Client: The target is the damage-inducible protein DinB from Hyphomicrobiales, possibly just one domain of it: MSILLQKLYGYHAWANSDLFDKLGTLDQDQHKVELRTAVRLINHSYVVARIFAAHLTGGQHGYTSDNTDETPALDELSAAVTSSDQWYLDYLRGVSPEKLAEAIPFTFTDGDKGYMTREEMLTHVALHGGYHRGEVGRILWQLSVTPPWDTFAVYLHRSEPPRRQQGGKQSIRA

The starting design is a nanobody: DVQLQESGGGLVQAGGSLRLSCAASGSISSFFDMGWWRQAPGKEREFVARISDLGVTGLADSVKGRFTISIDSAENTLALQMNRLKPEDTAVYYCFALRIRFYWGQGTQVTVSS

A model of the two together, with the target as the first chain:
């Protein structure tokens, strides 16, 4: 059981939800191009998450590319991402440490071969999501809209407020 | 292309039961999340129930203890058992399945008379 991965995915889910809330405040007629670009970036992260979910479980995903030709509506993508993030949280509650350390051969959508442990796959999906959330944050800045203030450190201290008291004692947590 | 078809809707008296089914044209095991949303006239769609390919279920607070979601792999169907129905449950019920994107059924009407 990886406590760190569980916290990372709690953050991942929170940050995704927070970003969708901010995107929902945009005037869709006024910012149509920027919103479409943001949705496509998040949809790409979603597709990658579903591809790796298949690798984690030995299943099939059916994607031939790292994004879809169609661009979903914002609310539909938000629901899909929420479902996928919950899937990852559920997966992490059930997976054993032995399975996390197991290396899995797989094929990328471009045909290249891969070999990663399950914990590396899980780490990749979270980092990849953060990478593209950053790109969406830049789009928001270009529209003079402040992106959400939702880094992992912020998440930890908001979800576990007693951490602030331990910081006064100079405790270090892993 | 995936096709979803709901069945089992109808008119029922308050306190009664209905069982909705959703048949998929492809293998239902290929979806990572499946479930039901509903829409009453003049209202937005609201979540009812979901089940994942990990076997984890989720239910809206308004239906907990009354509704049960399940997959019948042999019949390739998703089912929603609805017990102790209330007039507030009156809505069009939409089956959804999620793999690449959301796939939706056309809906089945559930009407609960008082």
């Amino acid at each position: 059981m990886s406590i760190l991965l569980q916290k990372l995915y709690g953050y991942h889910a929170w940050a995704n939800s927070d970003l969708f809330d901010k995107l929902g405040t945009l005037d869709q007629d006024q910012h149509k191009v920027e919103l479409r670009t943001a949705v496509r970036l998040i949809n790409h992260s979603y597709v990658v998450a579903r591809i790796f979910a298949a690798h984690l479980t030995g299943g099939q995903h059916g994607y031939t590319s790292d994004n879809t030709d169609e661009t979903p509506a914002l609310d539909e993508l938000s629901a899909a991402v929420t479902s996928s993030d919950q899937w990852y949280l559920d997966y992490l509650r059930g997976v054993s440490p032995e399975k996390l350390a197991e290396a899995i051969p797989f094929t990328f959508t471009d045909g290249d071969k891969g070999y990663m442990t399950r914990e590396e796959m899980l780490t990749h999906v979270a980092l990849h999501g953060g990478y593209h959330r950053g790109e969406v944050g830049r789009i928001l800045w270009q529209l003079s809209v402040t992106p959400p203030w939702d880094t992992f450190a912020v998440y930890l201290h908001r979800s576990e407020p007693p951490r602030r008291q331990q910081g006064g004692k100079q405790s270090i947590r892993a | 292309d995936v096709q979803l078809q709901e069945s089992g809707g109808g008119l029922v008296q308050a306190g009664g039961s209905l069982r909705l089914s959703c048949a998929a044209s492809g293998s239902i095991s290929s979806f990572f999340d499946m479930g039901w949303w509903r829409q009453a006239p003049g209202k937005e769609r609201e979540f009812v129930a979901r089940i994942s390919d990990l076997g984890v279920t989720g239910l809206a607070d308004s239906v907990k203890g009354r509704f049960t979601i399940s997959i019948d792999s042999a019949e390739n169907t998703l089912a929603l058992q609805m017990n102790r129905l209330k007039p507030e449950d009156t809505a069009v019920y939409y089956c959804f399945a999620l793999r690449i994107r959301f796939y939706w059924g056309q809906g089945t009407q559930v009407t609960v008379s008082s």

How does it sit on the target?

Consultant: The structures and binding effects here are all computed estimates, not measurements. Numbering runs sequentially along each chain, with no antibody scheme.

The binder covers a mostly helical surface. In CDR1, Phe32 lies against target Tyr46, Arg50, Ser83, Ser84 and Trp87, and Asp33 hydrogen-bonds to target Ser83. In CDR2, Asp53 hydrogen-bonds to target Trp87, Leu54 meets target Trp87, Asp90 and Tyr91, and Val56 touches that same Asp90. In CDR3, Leu98 rests on target Ala80, Phe102 on target Ala79 and Ala80, and Ile100 on target Tyr63, while Arg101 forms a salt bridge with target Glu70. This is our baseline, meaning the best design so far.

Client: Will the target be bound less tightly after the binder mutation Asp33→Lys?

Consultant: Yes, far less tightly, by prediction. Asp33 hydrogen-bonds to target Ser83, whereas the lysine variant has no reliable placement. A long, positive side chain probably cannot stand in for a short hydrogen-bond acceptor.

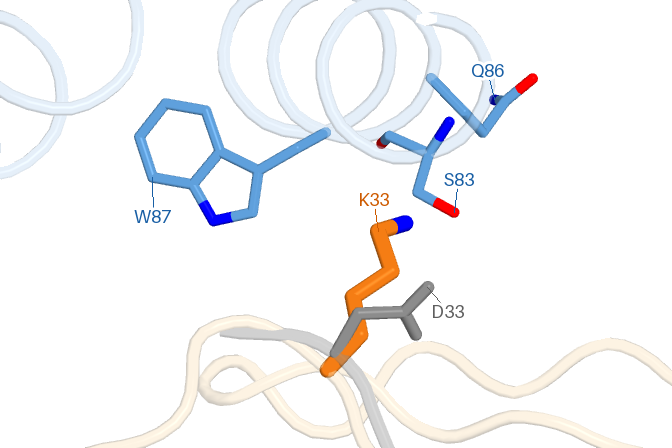
Asp33→Lys laid onto the earlier pose, with the old side chain gray, the new one orange, and target Ser83, Gln86 and Trp87 blue. Dashes in these pictures mark polar contacts in a single prediction; a bond that most other predictions lack is treated as absent in the text.

Client: Would the binder bind better or worse after Phe32→Pro?

Consultant: Much worse, the prediction says. The ring that lies among target Tyr46, Arg50 and Trp87 is gone, and no convincing complex emerges. Proline offers much less surface and may also bend CDR1.

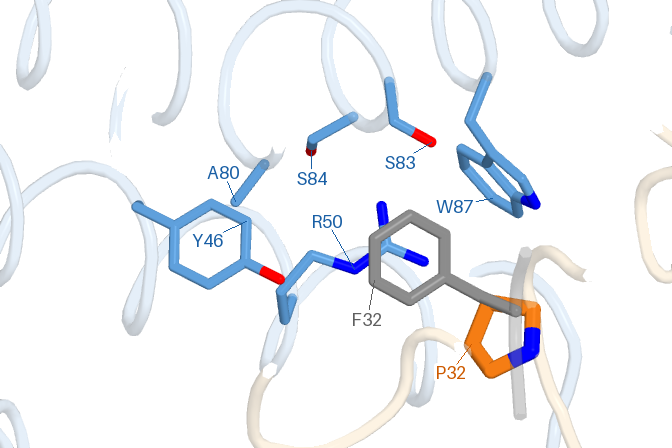
Phe32→Pro beside target Tyr46, Arg50, Ser83, Ser84 and Trp87.

Client: Does the Phe102→His variant lose affinity?

Consultant: Yes, a large loss is predicted. Phe102 covers target Ala79 and Ala80, and with histidine the binder's position becomes uncertain. Those alanine methyl groups presumably suit a nonpolar ring better than a smaller, polar one.

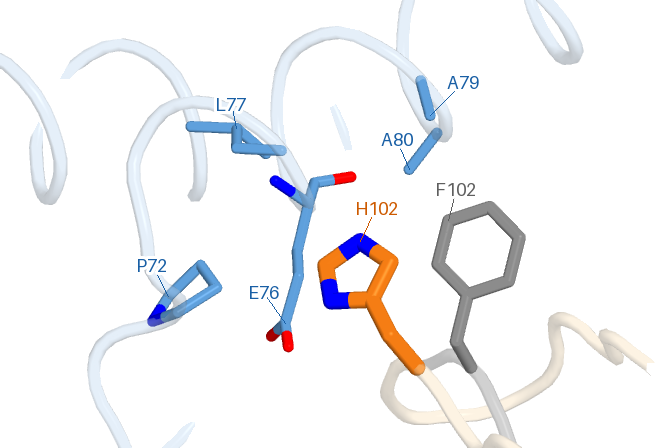
Phe102→His near target Pro72, Glu76, Leu77, Ala79 and Ala80.

Client: Would Phe32→Tyr/Val56→Leu/Arg99→Lys count as affinity maturation?

Consultant: No, it sharply erodes predicted affinity. It alters the Phe32 ring, the contact with target Asp90, and a CDR3 arginine that grazes target Tyr46 and Tyr63. The new contacts cannot be trusted, and this variant alone cannot separate the three effects.

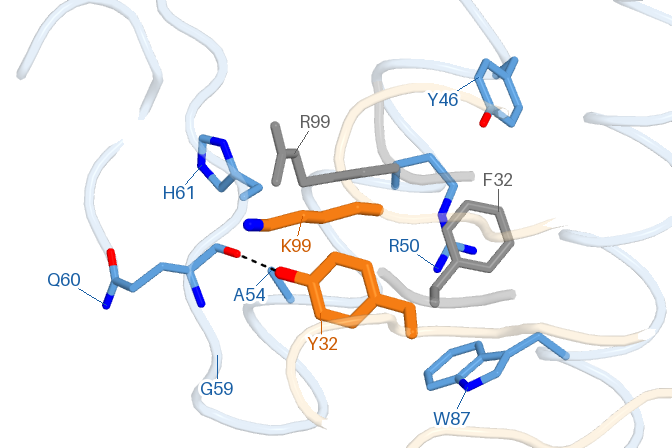
Phe32→Tyr/Arg99→Lys with target residues including Tyr46, Arg50, His61 and Trp87.

Client: Does Val56→Arg favour binding or disfavour it?

Consultant: It disfavours it, as modelled. Like valine, arginine rests against target Asp90, but it brings a positive charge close to target Arg93. The binder's own Arg50 gains a salt bridge to target Asp90 and contact with target Gln86, so the repulsion may outweigh those gains.

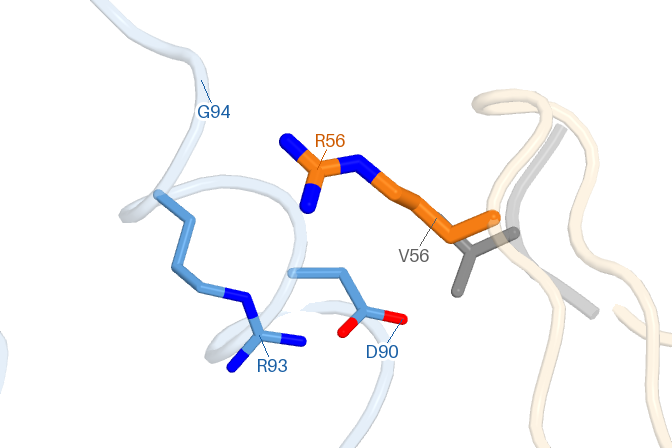
Val56→Arg beside target Asp90, Arg93 and Gly94.

Client: Does Leu54→Val/Leu98→Met/Ile100→Trp give the target a stronger partner than the baseline?

Consultant: No, a far weaker one is expected, with no dependable binding geometry. Valine shortens the side chain facing target Trp87 and Tyr91, methionine changes the one on target Ala80, and tryptophan adds bulk by target Tyr63. Lost packing or crowding could be responsible, but no single mutation can be blamed.

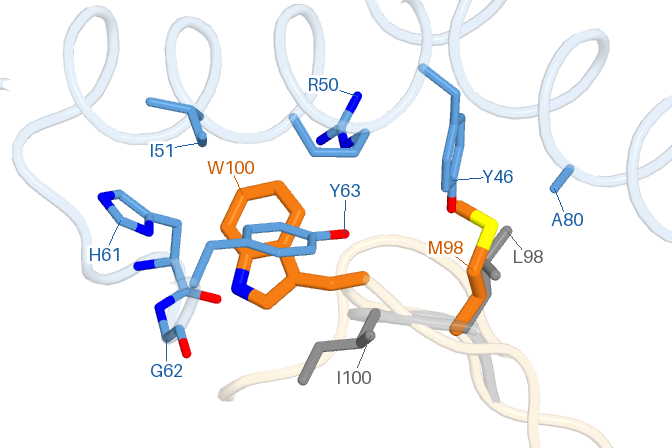
Leu98→Met/Ile100→Trp laid onto the earlier pose, near target Tyr46, Arg50, Tyr63 and Ala80.

Client: Will the target be held less tightly after Ile100→Thr?

Consultant: No, more tightly in the prediction, so this becomes the baseline. Threonine keeps the contact with target Tyr63, and binder Phe102 gains a backbone hydrogen bond to target Glu76. A smaller, more polar branched residue may let CDR3 settle more comfortably against this target loop.

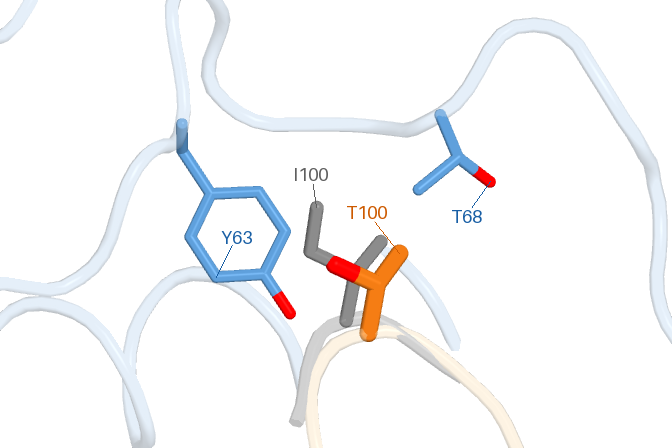
Ile100→Thr beside target Tyr63 and Thr68.

Client: Is binding better or worse with Arg50→Ile/Arg101→Pro/Phe102→Tyr?

Consultant: Far worse, as computed. In this baseline, binder Arg50 and Arg101 only brush target Asp90 and Glu76 respectively, while Phe102 sits on target Glu76, Ala79 and Ala80. The variant finds no clear seat. The added hydroxyl, a stiffened CDR3 or the loss of positive charge near acidic residues could each contribute.

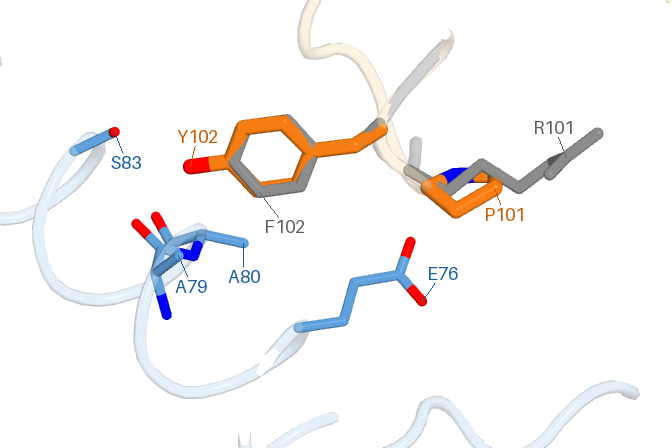
Arg101→Pro/Phe102→Tyr laid onto the earlier pose, with target Glu76, Ala79, Ala80 and Ser83.

Client: Does Asp33→His/Leu54→Asn/Phe102→Met cost affinity?

Consultant: Yes, predicted affinity falls steeply. The aspartate bonded to target Ser83, the leucine against target Trp87 and Tyr91, and the ring over the target's alanines all go at once. With every CDR altered and no credible complex, the cause cannot be narrowed down.

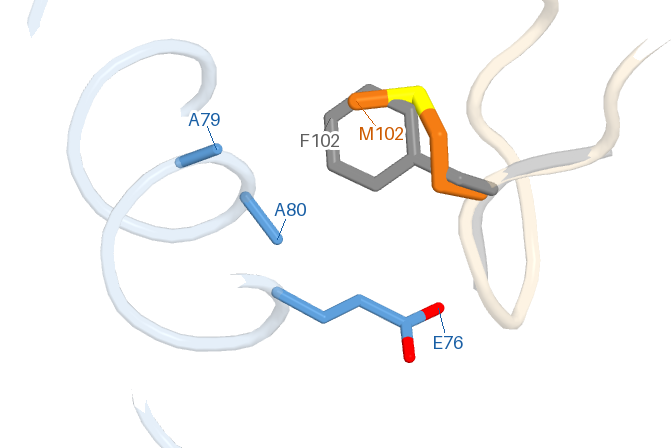
Phe102→Met laid onto the earlier pose, with target Glu76, Ala79 and Ala80.

Client: Is Thr100→Arg an affinity-maturing mutation?

Consultant: No, it erodes modelled affinity. Arginine keeps threonine's contact with target Tyr63 and even adds a hydrogen bond to the backbone of target Gly62. The contacts therefore do not explain the decline, though pinning down a long, flexible side chain may carry a cost.

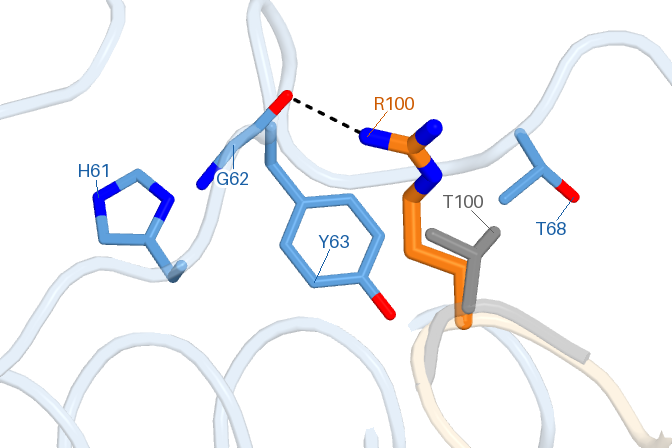
Thr100→Arg near target His61, Gly62, Tyr63 and Thr68.

Client: Is binding favoured or disfavoured by Phe32→Leu?

Consultant: Strongly disfavoured, according to the prediction, and the binder no longer has a well-defined position. Leucine is still hydrophobic, which suggests that the site formed by target Tyr46, Arg50 and Trp87 also needs phenylalanine's broad, flat shape.

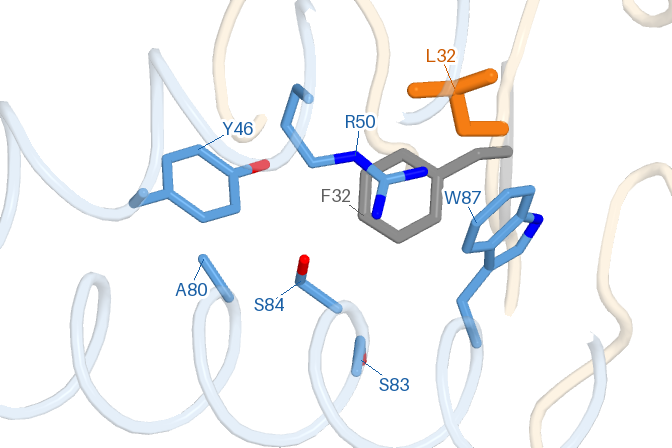
Phe32→Leu among target Tyr46, Arg50, Ser83, Ser84 and Trp87.

Client: Would Arg50→Lys/Arg99→Leu/Phe102→Leu make a stronger partner for the target?

Consultant: No, a much weaker one is predicted. In the baseline, binder Arg50 skims target Asp90, Arg99 makes a backbone hydrogen bond to target Tyr46, and Phe102 covers target Glu76, Ala79 and Ala80. The variant's contacts are unresolved. Losing the ring is a plausible cause, given the histidine result, but it is not isolated here.

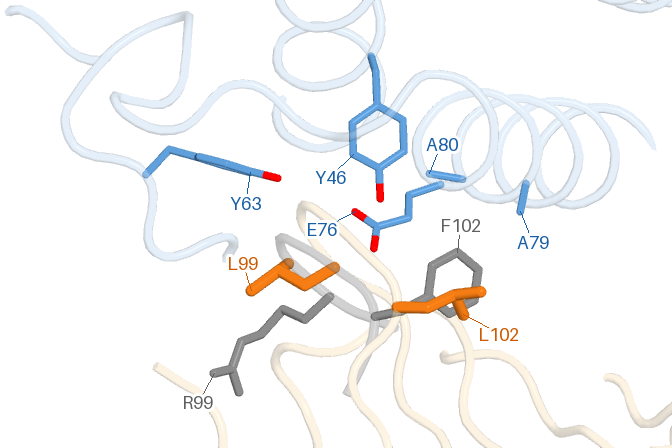
Arg99→Leu/Phe102→Leu with target Tyr46, Tyr63, Glu76, Ala79 and Ala80.

Client: Will the target be bound less tightly after Phe32→Tyr alone?

Consultant: Yes, far less tightly in the model, with no reliable placement. Tyrosine adds only a hydroxyl to the ring lying against target Tyr46, Arg50 and Trp87, so the site probably lacks room or a partner for that group. This mutation could be enough to explain the earlier triple variant containing it.

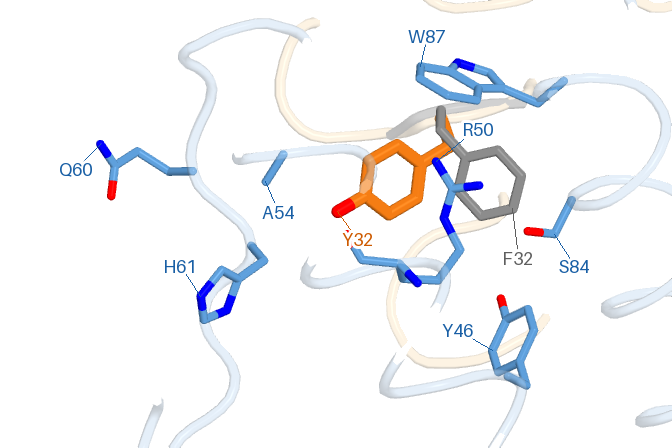
Phe32→Tyr laid onto the earlier pose, near target Tyr46, Arg50, Ala54, His61 and Trp87.

Client: Would the binder do better or worse with Leu54→Phe?

Consultant: Predicted binding is much worse. Leucine fits against target Trp87, Asp90 and Tyr91, while phenylalanine leaves the docking in doubt. Aromatic neighbours do not guarantee a place for another ring, and this one may be too large or rigid.

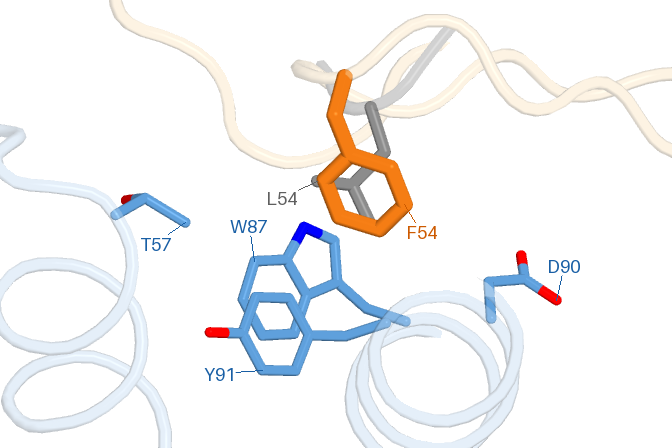
Leu54→Phe beside target Thr57, Trp87, Asp90 and Tyr91.

Client: Does the Met34→Thr/Val56→Thr/Arg99→Gly variant lose affinity?

Consultant: No, it gains predicted affinity, and all three mutations join Thr100 in the baseline. Thr56 is shaped like valine and keeps the contact with target Asp90 while adding a hydrogen bond to it. Position 34 in CDR1 has no consistent target contact before or after. Gly99 only grazes target Tyr46 and Tyr63, without Arg99's backbone bond to Tyr46.

Elsewhere, binder Arg50 gains a salt bridge to target Asp90 and contact with target Gln86, Thr100 reaches target Gly62, and Phe102 loses its backbone bond to target Glu76. Better polar pairing around Asp90 may explain the gain, but no mutation can take individual credit.

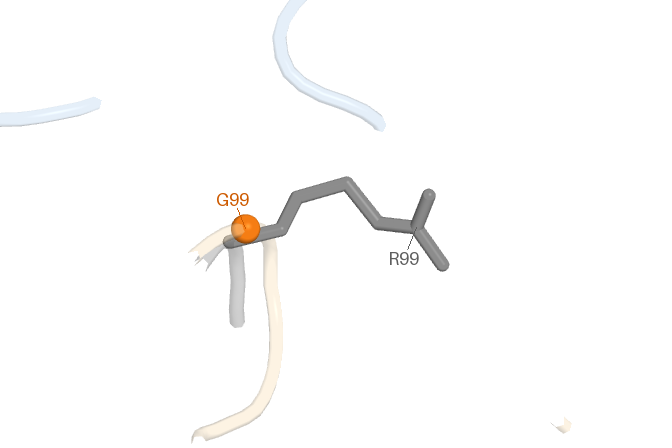
Arg99→Gly, with no target residue close enough to be drawn.

Client: Does Phe102→Tyr by itself favour binding or disfavour it?

Consultant: It heavily disfavours binding, as computed. Phenylalanine lies across target Glu76, Ala79 and Ala80, and the tyrosine variant yields no trustworthy arrangement. As with histidine, added polarity seems poorly suited to this patch, and the hydroxyl may also crowd it.

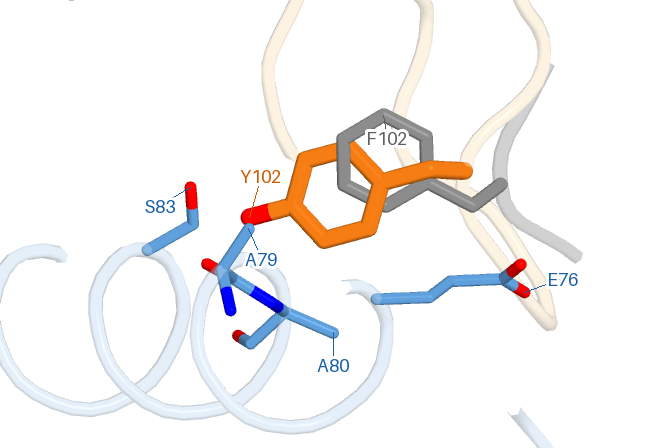
Phe102→Tyr laid onto the earlier pose, with target Glu76, Ala79, Ala80 and Ser83.

Client: Does Leu98→Tyr give the target a stronger partner than the baseline?

Consultant: Yes, a stronger one is predicted, and the mutation is kept. Leucine reaches only target Ala80, whereas tyrosine spreads across Ala79, Ala80 and Ser83. Binder Gly99 gains a backbone hydrogen bond to target Tyr46, Arg101 regains its salt bridge with target Glu70, and Phe102 trades target Ala79 for Tyr46. The larger ring probably covers the helix more fully and helps reseat CDR3.

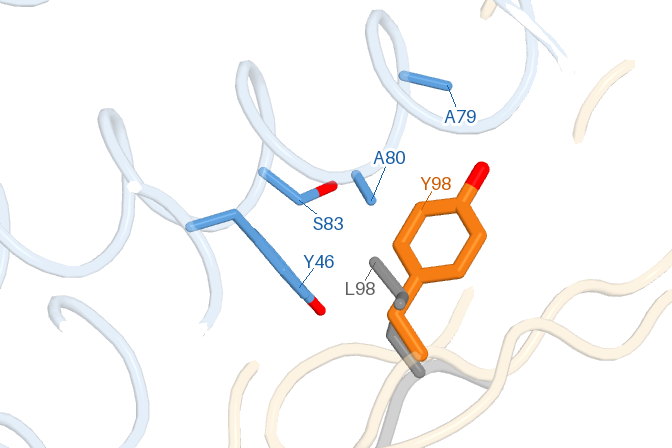
Leu98→Tyr beside target Tyr46, Ala79, Ala80 and Ser83.

Client: Which design comes out best overall?

Consultant: The one carrying Met34→Thr/Val56→Thr/Leu98→Tyr/Arg99→Gly/Ile100→Thr, which is predicted to bind far better than the start, with a confidently modelled interface: DVQLQESGGGLVQAGGSLRLSCAASGSISSFFDTGWWRQAPGKEREFVARISDLGTTGLADSVKGRFTISIDSAENTLALQMNRLKPEDTAVYYCFAYGTRFYWGQGTQVTVSS

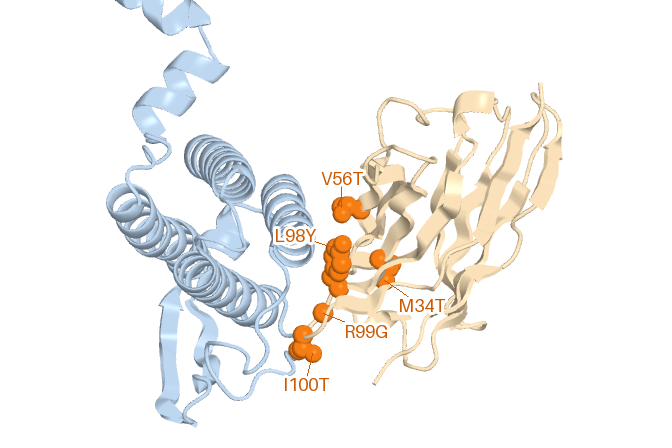
The whole final complex, with the target pale blue, the binder pale orange and the side chains that differ from the start as orange spheres.

Client: What does this target want from a binder?

Consultant: The predictions favour keeping a closely fitted nonpolar core: Phe32 among target Tyr46, Arg50 and Trp87, Leu54 against target Trp87 and Tyr91, and Phe102, which ends up against target Tyr46, Pro72, Glu76, Leu77 and Ala80. Beside them, Asp33 bonds to target Ser83 and Asp53 to target Trp87, although no variant tests Asp53.

Around that core, they favour tyrosine at binder position 98 over the target's alanines, and a small threonine at 100 against target Tyr63. The best design also pairs its Thr56 and Arg50 with target Asp90, its Arg101 with target Glu70, and its Gly99 backbone with target Tyr46, though Thr34, Thr56 and Gly99 are supported only as a set.

They argue against proline, leucine or tyrosine at binder position 32, histidine or tyrosine at 102, phenylalanine at 54, and long, positive side chains at 33, 56 or 100. At the two phenylalanines, even one added hydroxyl carries a large predicted cost.